The target was a cation transporter from Bacillaceae.

Target sequence: MENIEFTVNGMSCGHCEKAIQDALMESPGVESVKASASNNNVQVTYQSDKTNTALIKEIIEEEGYDVID

Starting nanobody, numbered sequentially: DVQLVESGGGLVQAGGSLRLSCAASGFSFSRSVMYWGRQAPGKGREWVSGITVSSGATAYASSVKGRFTISRDNAKNTLYLQMNNLKPEDTALYYCVKRKPPRGGGGGSEGAHYYWGQGTQVTVSS

Backbone model:
């Protein structure tokens, strides 16, 4: 079980937080998600043998948000 | 309209190989993360594999890792799953799967839904 934090721009409110959390929770290997628009932060706990950070990042970007390194 | 049409399934003996294809249309395939999923009889849907838009990263369920290989051909709008060393427990209806992203920031409601194709049956005999 691994954790990663993404710095994410474009989250404006709780609707954005829920959209990202739902998208990631529906994806394979994601255990938990905490998205915070106020902190520009998405924390993801995932199983590295089912997914990886590149796939998770692309899901966030498909939702329309910018992931900043 | 999003269309995902799977093919290449069939009956194969344990230890055998099959290559599944998914012809995709109605969306920008080259800009979409793609997946394979499956559903064995009497069981729920299971994620099998995923692949990034550039094929730069792939992921596999632990039950298939080392035996299955996901790939894509963006020029042909086609997703592939090479299945080697098949086992009876791999018997399932195999689906090509695409995320349906909500509009970013716009219409602002629910999280993603997934489009699942019609499926192609893989049956592995002992």
């Amino acid at each position: 079980m691994e954790n990663i934090e993404f710095t994410v721009n474009g989250m404006s409110c709780g609707h954005c937080e829920k959209a990202i959390q739902d998208a990631l929770m529906e994806s394979p290997g994601v255990e938990s998600v905490k998205a915070s628009a106020s902190n520009n932060n998405v924390q993801v706990t995932y199983q590295s043998d089912k997914t990886n950070t590149a796939l998770i990042k692309e899901i966030i970007e498909e939702e329309g948000y910018d992931v900043i390194d | 309209d999003v269309q995902l049409v799977e093919s290449g399934g069939g009956l194969v003996q344990a230890g055998g190989s099959l290559r599944l294809s998914c012809a995709a249309s109605g969306f920008s395939f080259s800009r979409s993360v793609m997946y394979w999923g499956r559903q064995a009889p009497g069981k729920g849907r299971e994620w099998v594999s995923g692949i990034t838009v550039s094929s730069g990263a792939t992921a596999y369920a632990s039950s298939v890792k080392g035996r299955f290989t996901i790939s894509r051909d963006n020029a042909k709008n086609t997703l592939y799953l090479q299945m080697n060393n098949l086992k009876p427990e791999d018997t399932a209806l195999y689906y090509c799967v695409k995320r349906k992203p909500p509009r970013g920031g716009g219409g602002g409601s629910e999280g993603a839904h997934y489009y699942w194709g019609q499926g192609t049956q893989v049956t592995v005999s002992s």

Every structure and binding outcome here was computed; nothing was measured.

## Trial 1

The nanobody received Y35D in CDR1 and G111N in CDR3. Neither original residue had assignable contacts, since the starting design lacked a reliable pose. The pair was computed to be unfavorable. The variant had no reliable pose either, leaving the result unexplained and the starting design as the incumbent.

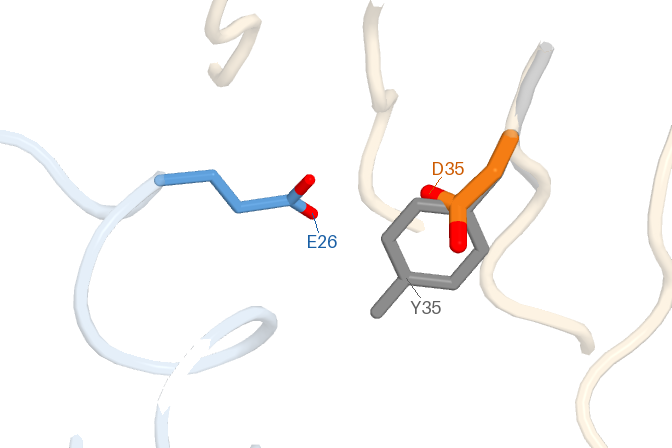
Y35D near target Glu26, with the old binder laid onto the new pose (old side chain gray, new orange, target blue). These views use one predicted model apiece and draw its polar contacts as dashes; the description keeps to bonds found in a majority of the models.

## Trial 2

V53T replaced a CDR2 valine whose contacts were likewise unknown. The mutation was expected to enhance affinity and was kept. Binder Thr53 lay against target Glu58 and hydrogen-bonded to it through both backbone and side chain. Threonine resembles valine in shape, but its hydroxyl probably suited the carboxylate better.

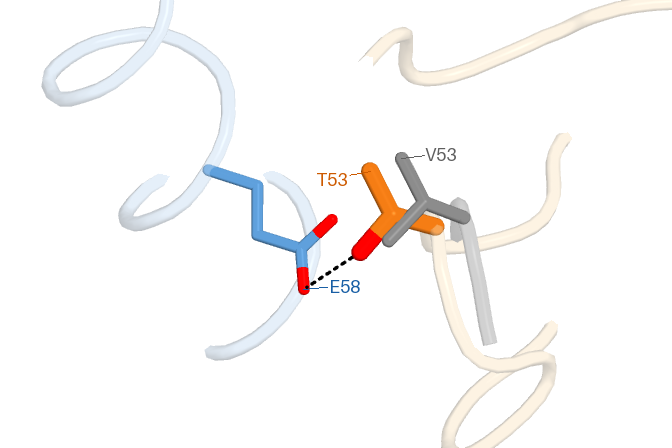
V53T beside target Glu58.

## Trial 3

A57Y and T58F enlarged two CDR2 residues. Ala57 had grazed target Asn52 and Ala54, while Thr58 had a backbone hydrogen bond to Asn52. By the model, the variant was less likely to bind, and it was dropped. Its placement became uncertain, perhaps because two rings overcrowded this edge.

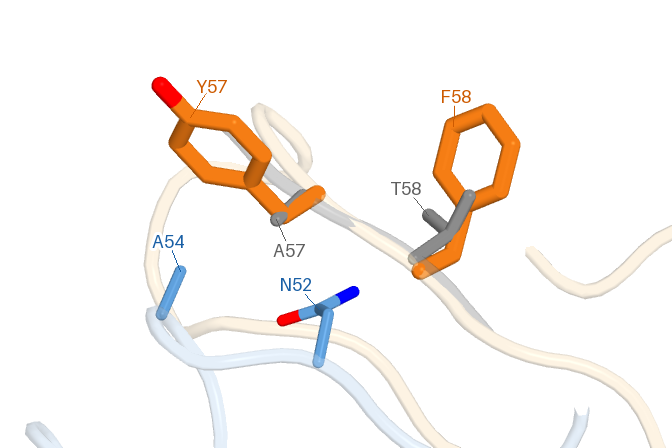
A57Y and T58F with target Asn52 and Ala54.

## Trial 4

Y35N was paired with R99Y in CDR3. Binder Tyr35 had rested on target Pro28; Arg99 had contacted target Ile59 and formed salt bridges with Glu62 and Glu63. The pair was computed to be strongly unfavorable and was discarded. No dependable pose remained. Losing charge pairing, aromatic packing or both could have been responsible.

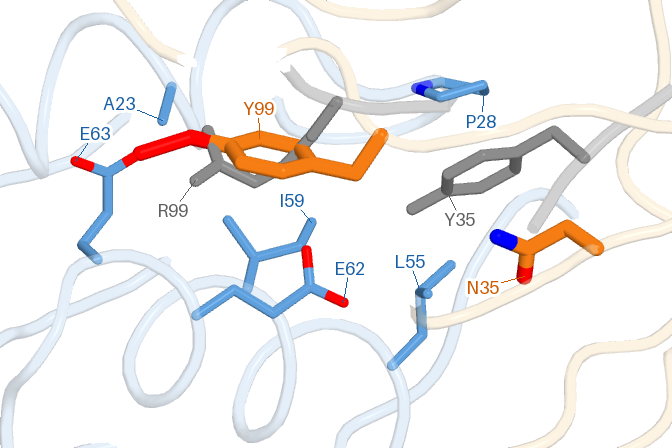
R99Y and Y35N among target Pro28, Ile59, Glu62 and Glu63.

## Trial 5

R31N and H113L altered CDR1 and CDR3. Arg31 had only brushed target Glu62. His113 had lain against target Asp22, Ala23 and Glu26, with a backbone hydrogen bond to Glu26. Expected affinity was essentially unchanged, and the incumbent stayed. Asn31 still brushed Glu62 and Leu113 merely skimmed Glu26, suggesting that the histidine's contacts were dispensable.

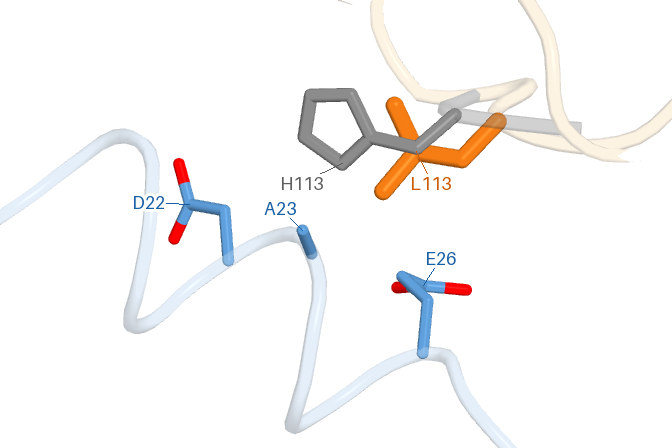
H113L with target Asp22, Ala23 and Glu26.

## Trial 6

T53K and H113P replaced the binder's hydrogen-bonding partners of target Glu58 and Glu26, respectively. The pair was computed to be about neutral and was not adopted. Lys53 kept the packing and backbone bond with Glu58, trading the side-chain bond for a salt bridge to target Glu61. Pro113 made no lasting contact. Gains and losses may have cancelled.

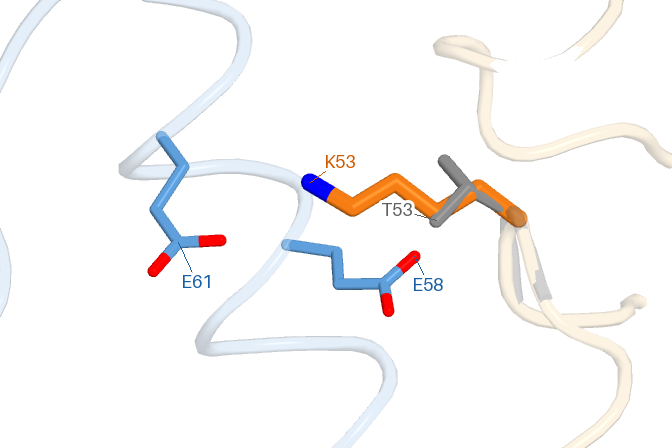
T53K with target Glu58 and Glu61.

## Trial 7

Y35R and Y114N removed two binder rings: Tyr35 from target Pro28, and CDR3's Tyr114 from target Glu26 and Ser27. The mutations were expected to reduce affinity sharply and were rejected. The nanobody could no longer be placed reliably, suggesting that at least one ring supplied packing that its polar replacement could not.

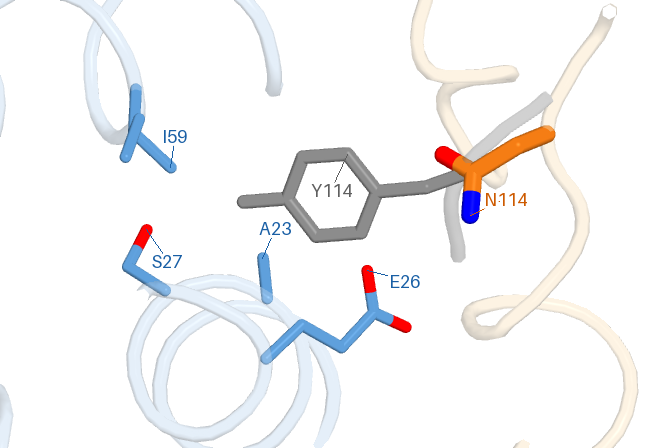
Y114N with target Ala23, Glu26, Ser27 and Ile59.

## Trial 8

H113N and Y114Q put amides at adjacent CDR3 positions that had together covered target Asp22, Ala23, Glu26 and Ser27. Binding became less likely, by the model, so the incumbent stood. The pose was uncertain. Because position 113 had tolerated leucine and proline, losing Tyr114 was the likelier cause.

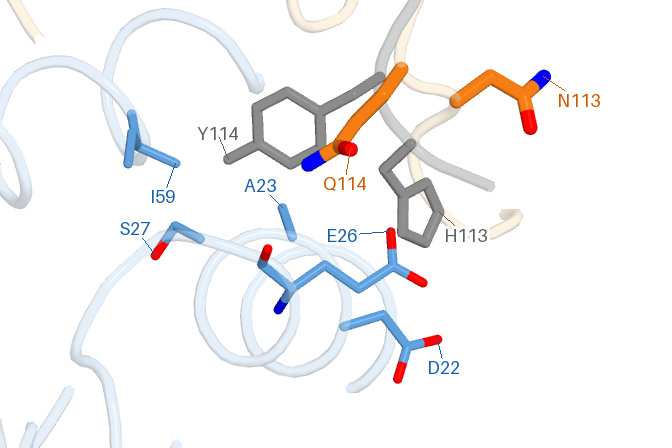
H113N and Y114Q laid onto the earlier design's pose, near target Asp22, Ala23, Glu26 and Ser27.

## Trial 9

V33I added a carbon in CDR1, and T58S removed one in CDR2. Val33 had touched target Glu58 and Glu62, with a backbone hydrogen bond to the latter; binder Thr58 had its backbone bond to target Asn52. The pair was computed to be favorable and entered the incumbent. All those contacts persisted, and Ile33 also reached target Ile59. Better hydrophobic packing was a plausible reason, although neither mutation was tested alone.

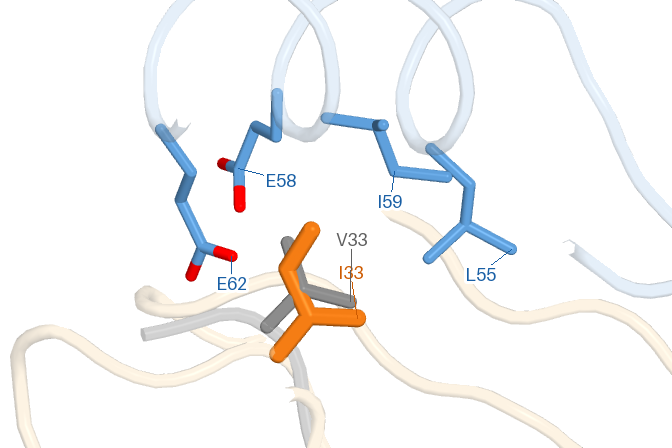
V33I with target Leu55, Glu58, Ile59 and Glu62.

## Trial 10

Y35W enlarged the binder ring on target Pro28, while G105N replaced a CDR3 glycine with no stable partner. By the model, the variant was about as likely to bind, and it was not retained. Trp35 still covered Pro28 and Asn105 found no partner. Either aromatic ring apparently suited the proline's nonpolar face.

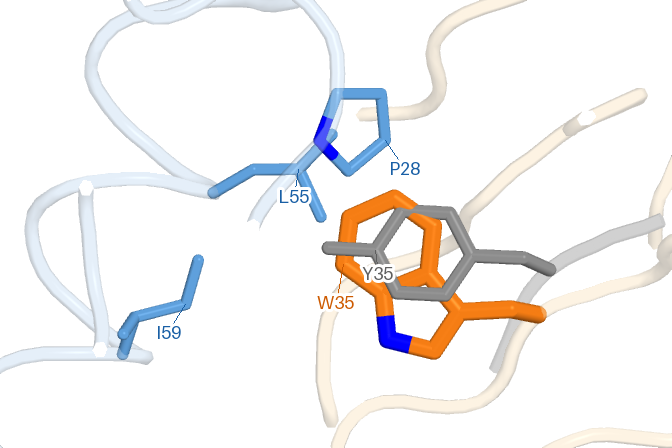
Y35W with target Pro28, Leu55 and Ile59.

## Trial 11

G106S and Y114R both changed CDR3, where Gly106 had no persistent contact and Tyr114 leaned on target Glu26. A large reduction in affinity was expected, and both were dropped. No trustworthy pose emerged. Although arginine can pair with glutamate, this further setback on replacing Tyr114 suggested that the ring mattered more than complementary charge.

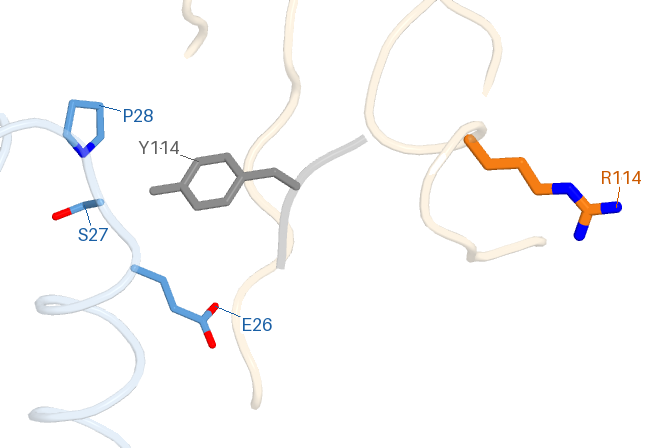
Y114R laid onto the earlier design's pose, with target Glu26, Ser27 and Pro28.

## Trial 12

I33R came with P102H in CDR3. Binder Ile33 had nestled against target Glu58, Ile59 and Glu62, and Pro102 against target Glu63. The variant was far less likely to bind, by the model, and was set aside. It had no settled pose. Arginine may have been too long and polar for isoleucine's niche, though the histidine could also have contributed.

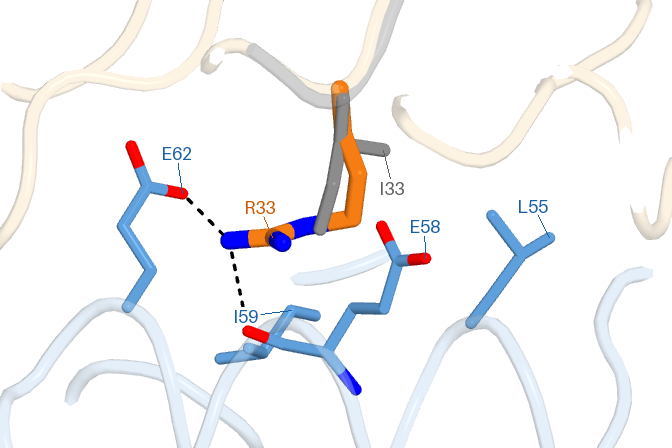
I33R with target Leu55, Glu58, Ile59 and Glu62.

## Trial 13

P102A and G105R changed the CDR3 proline touching target Glu63 and a glycine without steady contacts. Together they were expected to enhance affinity, and both were carried forward. Ala102 made a backbone hydrogen bond to Glu63, plausibly because alanine has the amide hydrogen that proline lacks. Arg105 formed a salt bridge with target Glu26. Either interaction could have helped.

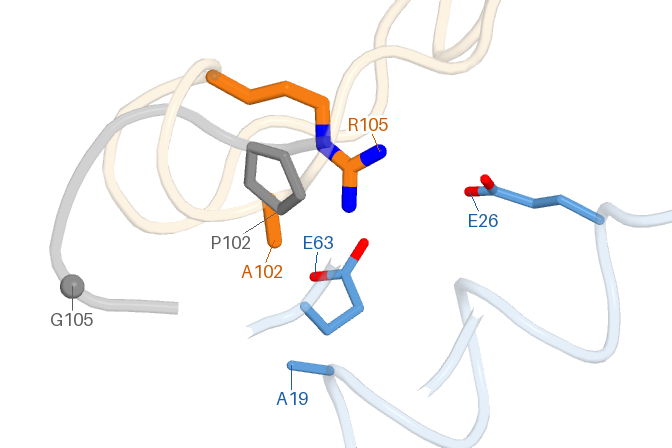
P102A and G105R with target Ala19, Glu26 and Glu63.

## Trial 14

G56D and H113Y replaced a CDR2 glycine lacking a regular partner and the binder histidine hydrogen-bonded to target Glu26. The combination was computed to be favorable and became the incumbent. Tyr113 lost that bond but lay across target Asp22 and Glu26, while binder Tyr114 gained a hydrogen bond to the Glu26 backbone. Asp56 sat near the like charge of target Glu58, so better seating of CDR3 seemed the likelier explanation.

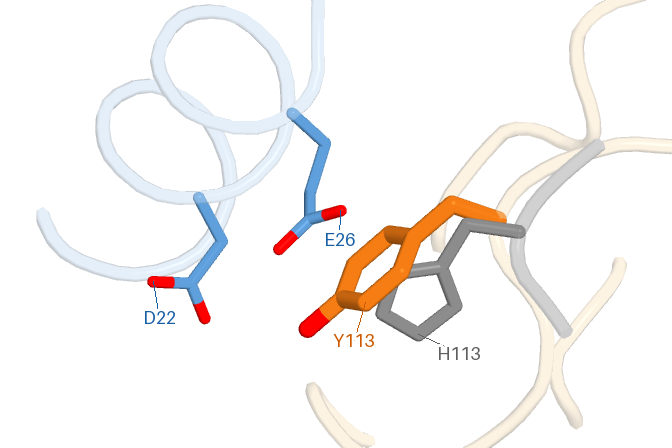
H113Y with target Asp22 and Glu26.

## Trial 15

G50Y and I51Y introduced rings at two CDR2 positions that had only lightly touched target Leu55. They were computed to be highly unfavorable and were discarded. The pose became unreliable. The added bulk may have crowded the interface or distorted the nanobody's own loop.

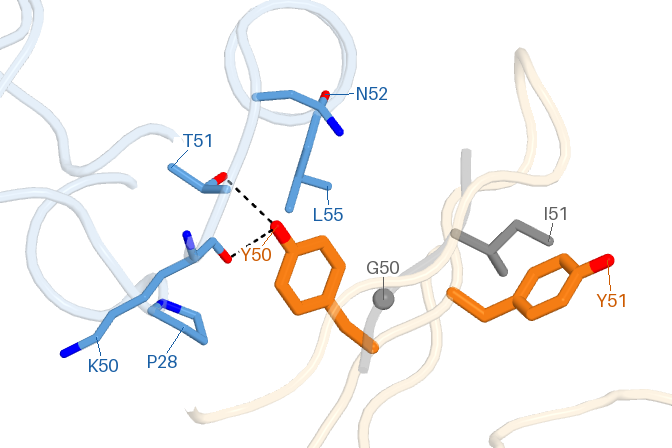
G50Y and I51Y with target Pro28, Lys50, Thr51, Asn52 and Leu55.

## Trial 16

I33M was combined with A59S in CDR2. Binder Ile33 had contacted target Glu58, Ile59 and Glu62, and binder Ala59 had rested on target Thr51. The pair was expected to reduce affinity greatly, so the incumbent stayed. Met33 kept isoleucine's contacts and added target Leu55, Ser59 only skimmed Thr51 and its neighbors, and binder Tyr114 lost its bond to the target's Glu26 backbone. Looser packing may have contributed, but the contacts did not clearly explain so large a drop.

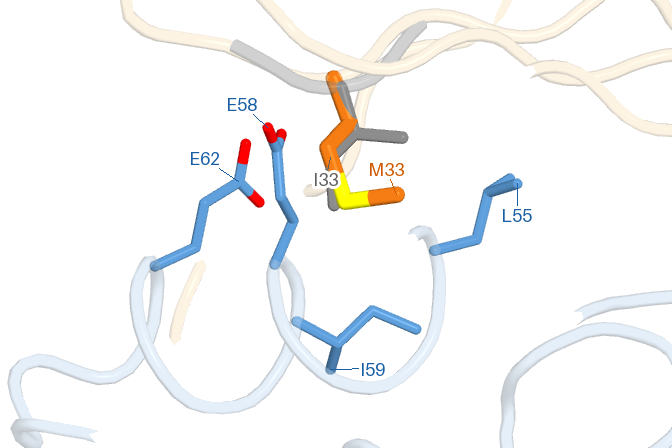
I33M with target Leu55, Glu58, Ile59 and Glu62.

## Final design

The overall best design came from trial 14 and carried V33I, V53T, G56D, T58S, P102A, G105R and H113Y. By the model, it was far more likely to bind than the start, and its interface was confidently predicted.

Final sequence: DVQLVESGGGLVQAGGSLRLSCAASGFSFSRSIMYWGRQAPGKGREWVSGITTSSDASAYASSVKGRFTISRDNAKNTLYLQMNNLKPEDTALYYCVKRKPARGRGGGSEGAYYYWGQGTQVTVSS

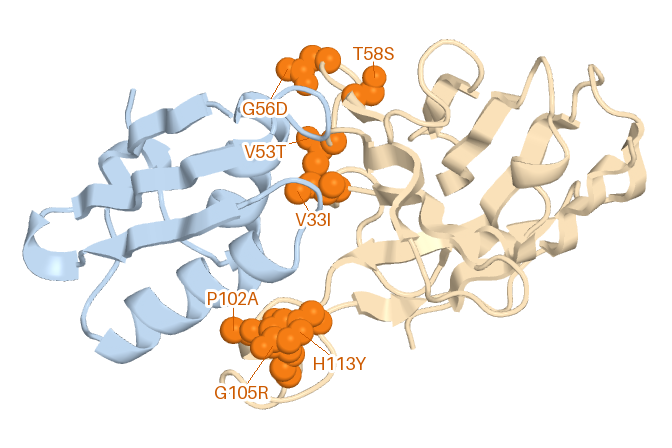
The final complex, with the target pale blue, the binder pale orange and side chains differing from the start as orange spheres.

## What the predictions favored

Along the target's acidic helix bearing Glu58, Glu62 and Glu63, the predictions favored hydrogen-bond donors and well-placed positive charge: a hydroxyl at binder position 53, arginine at 99 and an available backbone amide at 102. Position 33 appeared to suit a compact, branched hydrophobe reaching target Ile59.

Around target Asp22, Glu26 and Pro28, they favored aromatics: binder Tyr113 and especially Tyr114 on the acidic residues, and tyrosine or tryptophan at 35 joining framework Trp47 on the proline. Binder Arg105 was retained, but its salt bridge was not among the final contacts.

Near target residues 51 to 55, they favored small CDR2 side chains such as Thr52, Ser58 and Ala59, while framework Lys65 hydrogen-bonded to the backbone of target Asp49.

The changes to avoid, all inferred from paired mutations, were bulky rings at binder positions 50, 51, 57 and 58, nonaromatic polar residues at 35 or 114, long side chains at 33, and loss of Arg99. Despite the target's acidity, added positive charge did not appear to substitute for close packing.